Engineer: How does an antibody grip a site that mixes greasy strands, charged side chains and an acidic, proline-rich tail? The target is urease accessory protein UreD from Actinomycetes, possibly just one domain, and the binder is an Fv, numbered sequentially along each chain.

Target: MSIDVRVGEGATFIWLPEPVIAARGCDHRQETRVRLAGSARFLLREELIAGRHGERPGTLAQRVRATRGGGALYDQELRIGARHTGWDTPAVAGTAGCVGNTLVVDPGSTIGTGTAAPGTRSDVVDGSTALMGIAPDTVQISSVGRDNLAVSRSTSAALEMLGPPWSPDRDGDP

Starting design: VH: EVKLVESGGDLVKPGGSLKLSCAASGFTFNYDLMSWVRQTPDKRLEWVATIYINVDITYYPDSVKGRFTISRDNAKNTLYLQIDSLKSEDTAIYFCARTRQLSLREYWGQGTSVTVSS VL: DIVMTQSPATLSVTPGDRVSLSCRASQTVFYLLHWYQQKSHESPRLLIKFIDELVSGIPSRFSGSGSGSDFTLSINSVEPEDVGVYYCQNSRQSPSTFGGGTKLEIK

Analyst: It has to cover nonpolar surface while finding partners for the charges. Every structure and binding outcome here is a prediction from a modelled interface, not a measurement.

Engineer: Should heavy-chain Tyr52His be considered a gain-of-binding variant?

Analyst: Yes, it is predicted to gain binding, and becomes the parent sequence. Both rings, in CDR-H2, rest on target Phe13. Elsewhere, heavy-chain Thr28 gains hydrogen bonds to target Asp173 and heavy-chain Leu102 reaches target Leu43, while contacts with target Thr12 and Ile14 are lost. The smaller ring may let the binder settle differently.

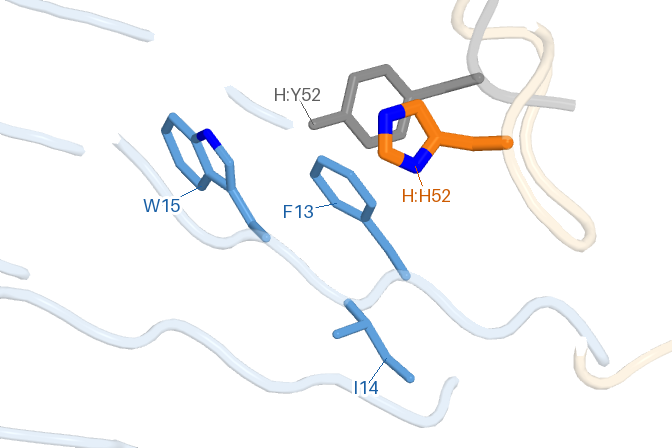
Heavy-chain Tyr52His beside Phe13, Ile14 and Trp15, with the old side chain gray, the new one orange and target residues blue. Each close-up shows one of several predicted models, with close polar atoms joined by dashes; the description keeps to bonds found in a majority of the models.

Engineer: Say what heavy-chain Tyr31Gln/Asn54His does to the interaction.

Analyst: It loosens the predicted interaction greatly. In the parent, heavy-chain Tyr31 in CDR-H1 lies against target Pro165, and heavy-chain Asn54 in CDR-H2 grazes target Thr12. The candidate has no reliable pose, and this pair alone cannot show which replacement is responsible.

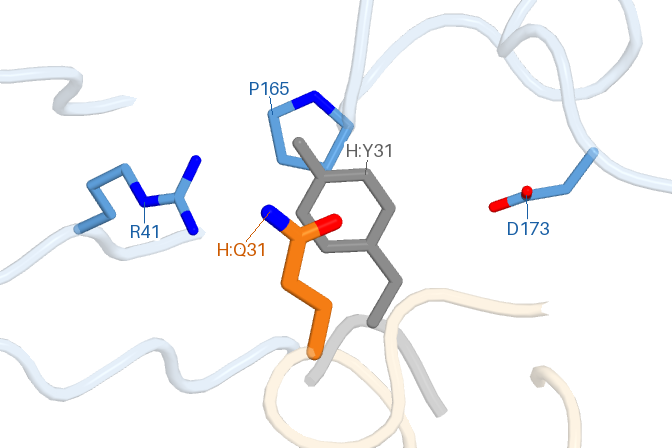
Heavy-chain Tyr31Gln laid onto the earlier pose, with target Arg41, Pro165 and Asp173.

Engineer: What is the net effect of light-chain Tyr31Glu on binding?

Analyst: A large predicted loss. This CDR-L1 tyrosine hydrogen-bonds to target Arg45, Glu47 and Ser152 and packs against Glu47, Asn148, Leu149 and Ser152. With glutamate, no dependable pose emerges. It probably cannot fill the ring's space, and would bring a negative charge near target Glu47.

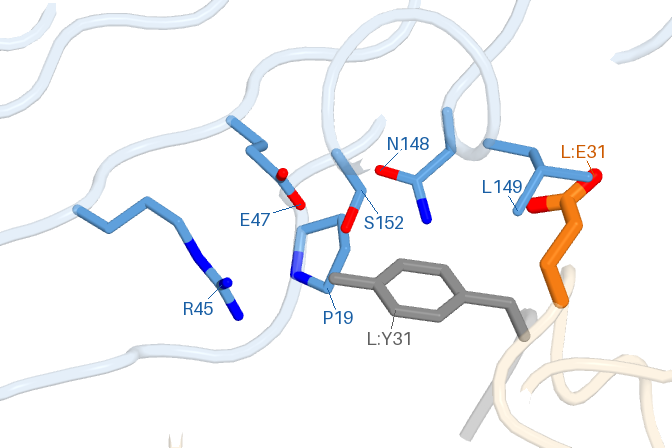
Light-chain Tyr31Glu among target Arg45, Glu47, Asn148, Leu149 and Ser152.

Engineer: Before I order heavy-chain Tyr31Gln on its own, does it hurt binding?

Analyst: Yes, predicted binding suffers badly, so this replacement is damaging even without its earlier partner. The tyrosine touches target Pro165, whereas the glutamine candidate cannot be placed with confidence. That one contact does little to explain so large a drop.

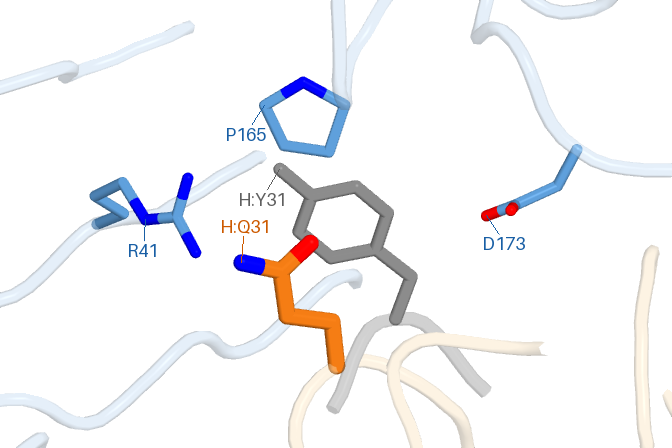
Heavy-chain Tyr31Gln alone, laid onto the earlier pose near target Arg41, Pro165 and Asp173.

Engineer: Does heavy-chain Leu102Phe/light-chain Asp52Glu count as a gain-of-binding variant?

Analyst: No, it is predicted to lose binding heavily. The CDR-H3 leucine nestles among target Ile14, Leu16, Leu43, Trp166 and Pro168, and the CDR-L2 aspartate forms a salt bridge with target Arg153. The candidate's pose is uncertain. A rigid ring might crowd the pocket, or a longer acid might misplace the charge; the two cannot be separated.

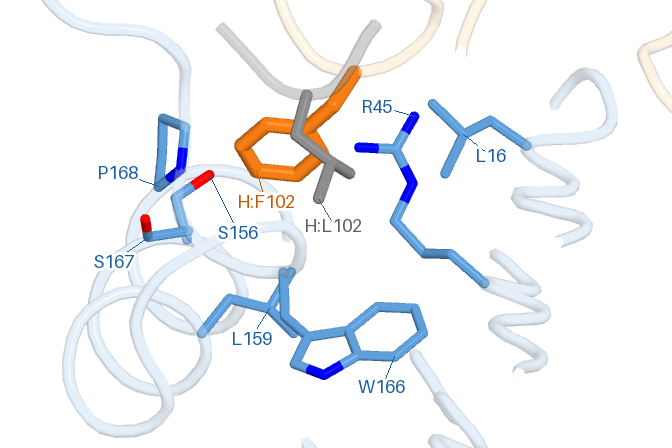
Heavy-chain Leu102Phe with target Leu16, Leu159, Trp166 and Pro168.

Engineer: Tell me what heavy-chain Arg100Phe does to the interaction.

Analyst: It sharply loosens the modelled interaction. This CDR-H3 arginine makes salt bridges with target Asp171 and Asp173, and phenylalanine yields no trustworthy pose. The acidic tail likely needs a positive partner, which a neutral ring cannot supply.

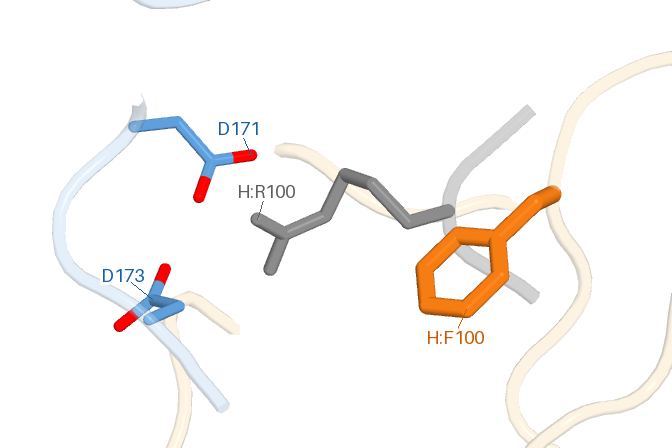
Heavy-chain Arg100Phe laid onto the earlier pose beside target Asp171 and Asp173.

Engineer: What is the net effect of heavy-chain Phe29Tyr?

Analyst: A net gain in predicted binding, and it joins the parent sequence. The CDR-H1 phenylalanine has no stable target contact; tyrosine packs against target Gly172 and hydrogen-bonds through its own backbone to Asp173. Heavy-chain Tyr107 also takes over from heavy-chain Arg98 in bonding to target Pro174. The benefit may come from how loop and tail settle together.

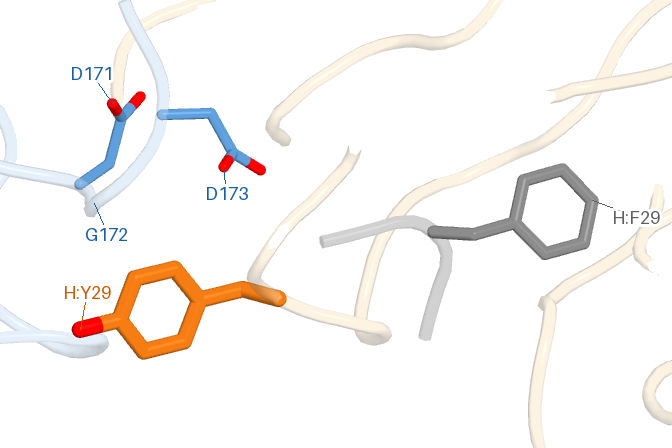
Heavy-chain Phe29Tyr, with the old binder laid onto the new pose, near target Asp171, Gly172 and Asp173.

Engineer: Before heavy-chain Tyr29Gly goes on the order sheet, does it hurt binding?

Analyst: No, it is predicted to be essentially neutral, and the parent keeps tyrosine. Glycine gives up the contacts with target Gly172 and Asp173, so they appear dispensable. The contacts do not explain why both residues fare better here than phenylalanine.

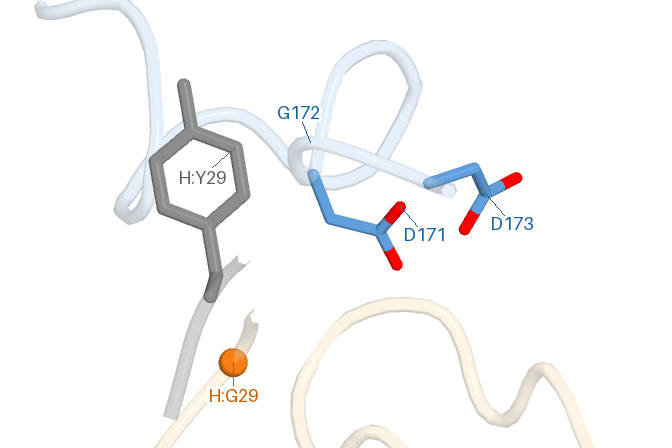
Heavy-chain Tyr29Gly beside target Asp171, Gly172 and Asp173.

Engineer: Is heavy-chain Tyr31Asp a gain-of-binding variant?

Analyst: No, predicted binding is neutral, and the parent stands. Aspartate keeps the tyrosine's present contacts with target Thr12 and Ile14, but trades those with Pro165 and Asp171 for a salt bridge to Arg170. That bridge, unavailable to glutamine, may compensate, although the parent has also changed since that candidate. Target Arg170 also ends up near the like-charged heavy-chain Arg100.

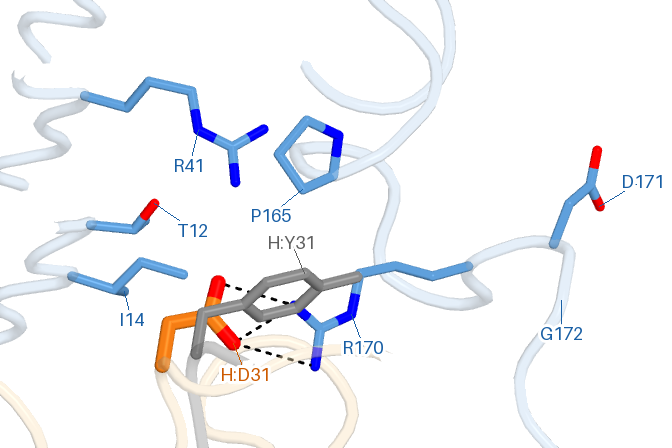
Heavy-chain Tyr31Asp with target Thr12, Ile14, Pro165, Arg170 and Asp171.

Engineer: Say what heavy-chain Leu102Trp/light-chain Leu32Phe does to the interaction.

Analyst: It is predicted to loosen it severely. Tryptophan stays in the leucine's pocket but exchanges target Trp166 for Leu159, while the CDR-L1 phenylalanine touches target Pro19 as its predecessor does. Heavy-chain Ser103 leaves target Pro168, light-chain Phe30 leaves target Pro19, and light-chain Glu53 loses its salt bridge to target Arg153. Extra bulk may displace these neighbours, though neither replacement is isolated.

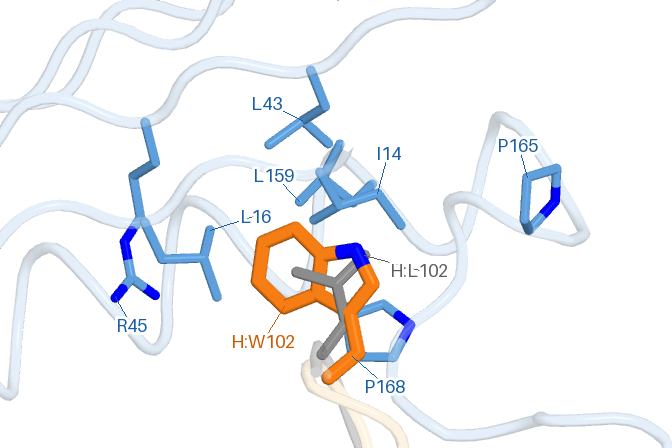
Heavy-chain Leu102Trp among target Ile14, Leu16, Leu43, Leu159 and Pro168.

Engineer: What is the net effect on binding of heavy-chain Tyr107Met?

Analyst: No net effect is predicted, so it is left out. Methionine, at the end of CDR-H3, cannot keep the tyrosine's hydrogen bond to the backbone of target Pro174. Heavy-chain Thr28 and Tyr29 also release target Asp173, but heavy-chain Arg98 gains a salt bridge to it. The tail seems able to swap partners.

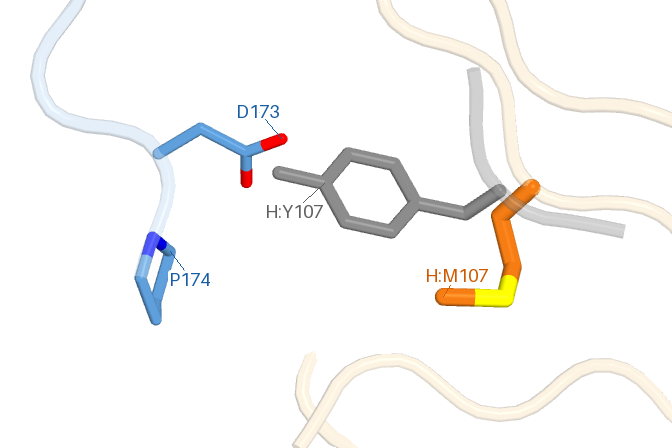
Heavy-chain Tyr107Met near target Asp173 and Pro174.

Engineer: Before I order heavy-chain Met34Glu/Asn54Gly, does it hurt binding?

Analyst: No, it is predicted to help, and both replacements enter the parent sequence. Heavy-chain position 34, in CDR-H1, has no lasting target contact before or after. Glycine only brushes target Ala11, where asparagine packs, and light-chain Phe30 loses target Asn148. These contacts do not explain the gain, and neither replacement can take the credit alone.

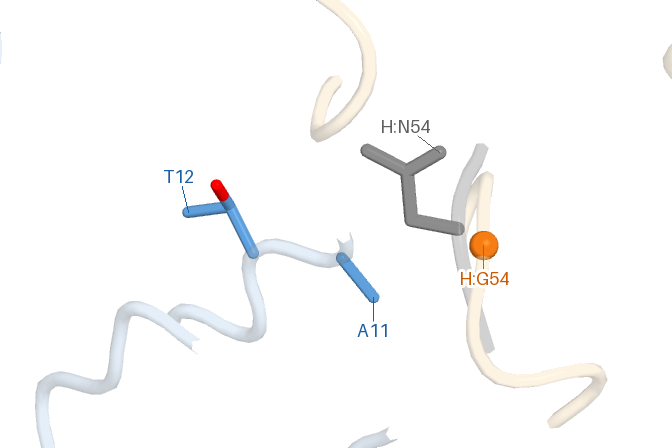
Heavy-chain Asn54Gly beside target Ala11 and Thr12.

Engineer: Should light-chain Ser91Asp be considered a gain-of-binding variant?

Analyst: No, it is neutral in the prediction and is not kept. Neither residue at this CDR-L3 position holds onto the target, so the new charge has no partner there. Light-chain Tyr31 loses its hydrogen bond to target Arg45, apparently at little cost.

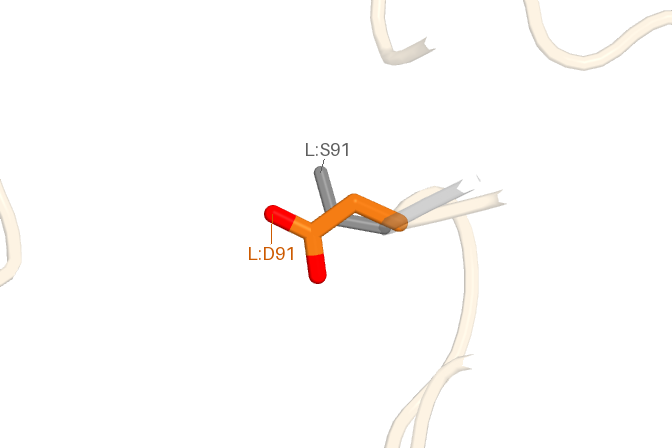
Light-chain Ser91Asp, with no target residue close enough to be drawn.

Engineer: What does heavy-chain Thr28His do to the interaction?

Analyst: Nothing notable; the modelled interaction holds, and threonine stays. Histidine drops a side-chain hydrogen bond to target Pro174 but preserves the backbone-to-backbone one. This part of CDR-H1 probably depends more on its main chain than its side chain.

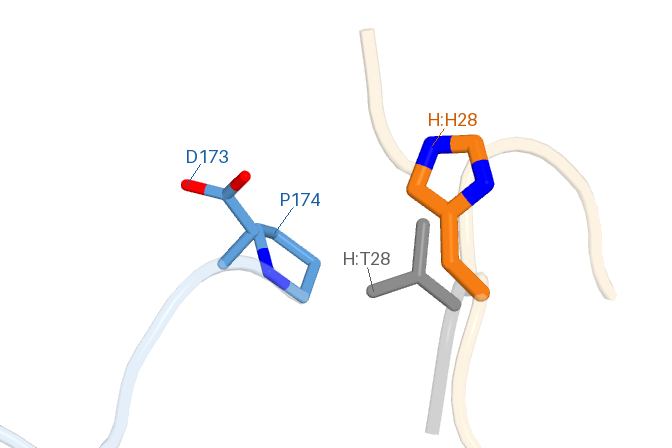
Heavy-chain Thr28His near target Asp173 and Pro174.

Engineer: And the net effect of heavy-chain Val55Met?

Analyst: No net effect on predicted binding, so the parent is unchanged. Methionine keeps this CDR-H2 position against target Phe13 and extends to Val7, while heavy-chain Tyr31 loses target Ile14. Either nonpolar side chain seems adequate.

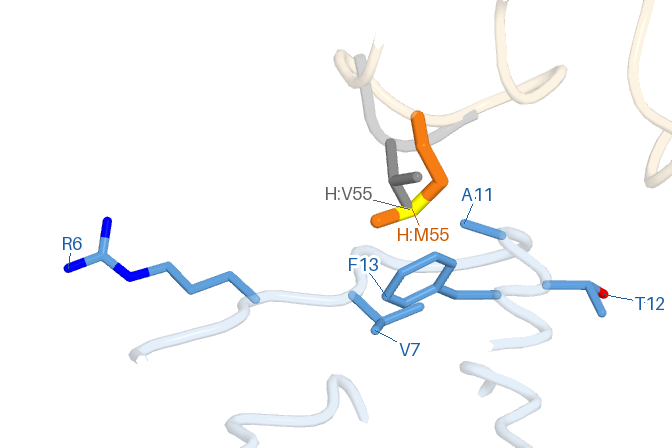
Heavy-chain Val55Met with target Val7, Ala11, Thr12 and Phe13.

Engineer: Which design comes out best overall?

Analyst: The one carrying heavy-chain Phe29Tyr/Met34Glu/Tyr52His/Asn54Gly. It is predicted to bind far better than the start, with a confidently modelled interface.

Final design: VH: EVKLVESGGDLVKPGGSLKLSCAASGFTYNYDLESWVRQTPDKRLEWVATIHIGVDITYYPDSVKGRFTISRDNAKNTLYLQIDSLKSEDTAIYFCARTRQLSLREYWGQGTSVTVSS VL: DIVMTQSPATLSVTPGDRVSLSCRASQTVFYLLHWYQQKSHESPRLLIKFIDELVSGIPSRFSGSGSGSDFTLSINSVEPEDVGVYYCQNSRQSPSTFGGGTKLEIK

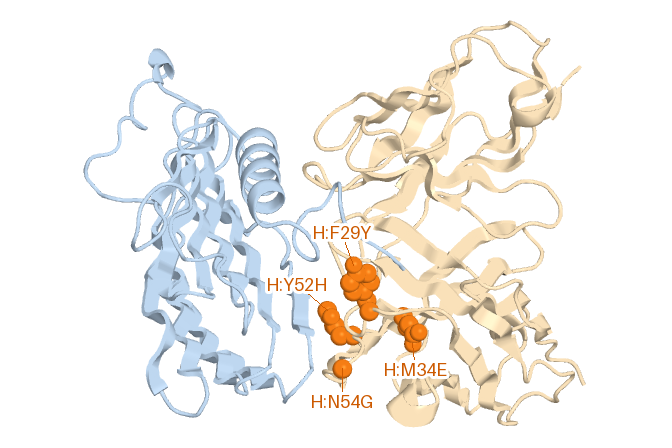
The whole final complex, with the target pale blue, the binder pale orange and side chains that differ from the start as orange spheres.

Engineer: So what does this target want from a binder?

Analyst: The predictions favor nonpolar cover for its strands: heavy-chain His52, Val55 and Ile57 around target Phe13, heavy-chain Leu102 against target Ile14, Leu16 and Trp166, and light-chain Phe30 over target Pro19, Ile21 and Ile49. Light-chain Tyr31 supplies both a ring and hydrogen bonding around target Arg45, Glu47 and Ser152.

They also favor complementary charges: heavy-chain Arg100 and Arg105 by the acidic tail, light-chain Asp52 opposite target Arg153, and light-chain Arg92 opposite target Glu18. Heavy-chain positions 28, 55 and 107 allow some variation, and heavy-chain position 31 accepts tyrosine or aspartate.

They argue against glutamine at that position, glutamate at light-chain 31 and phenylalanine at heavy-chain 100. Aromatic bulk at heavy-chain 102 is also suspect, though it only appears alongside other replacements.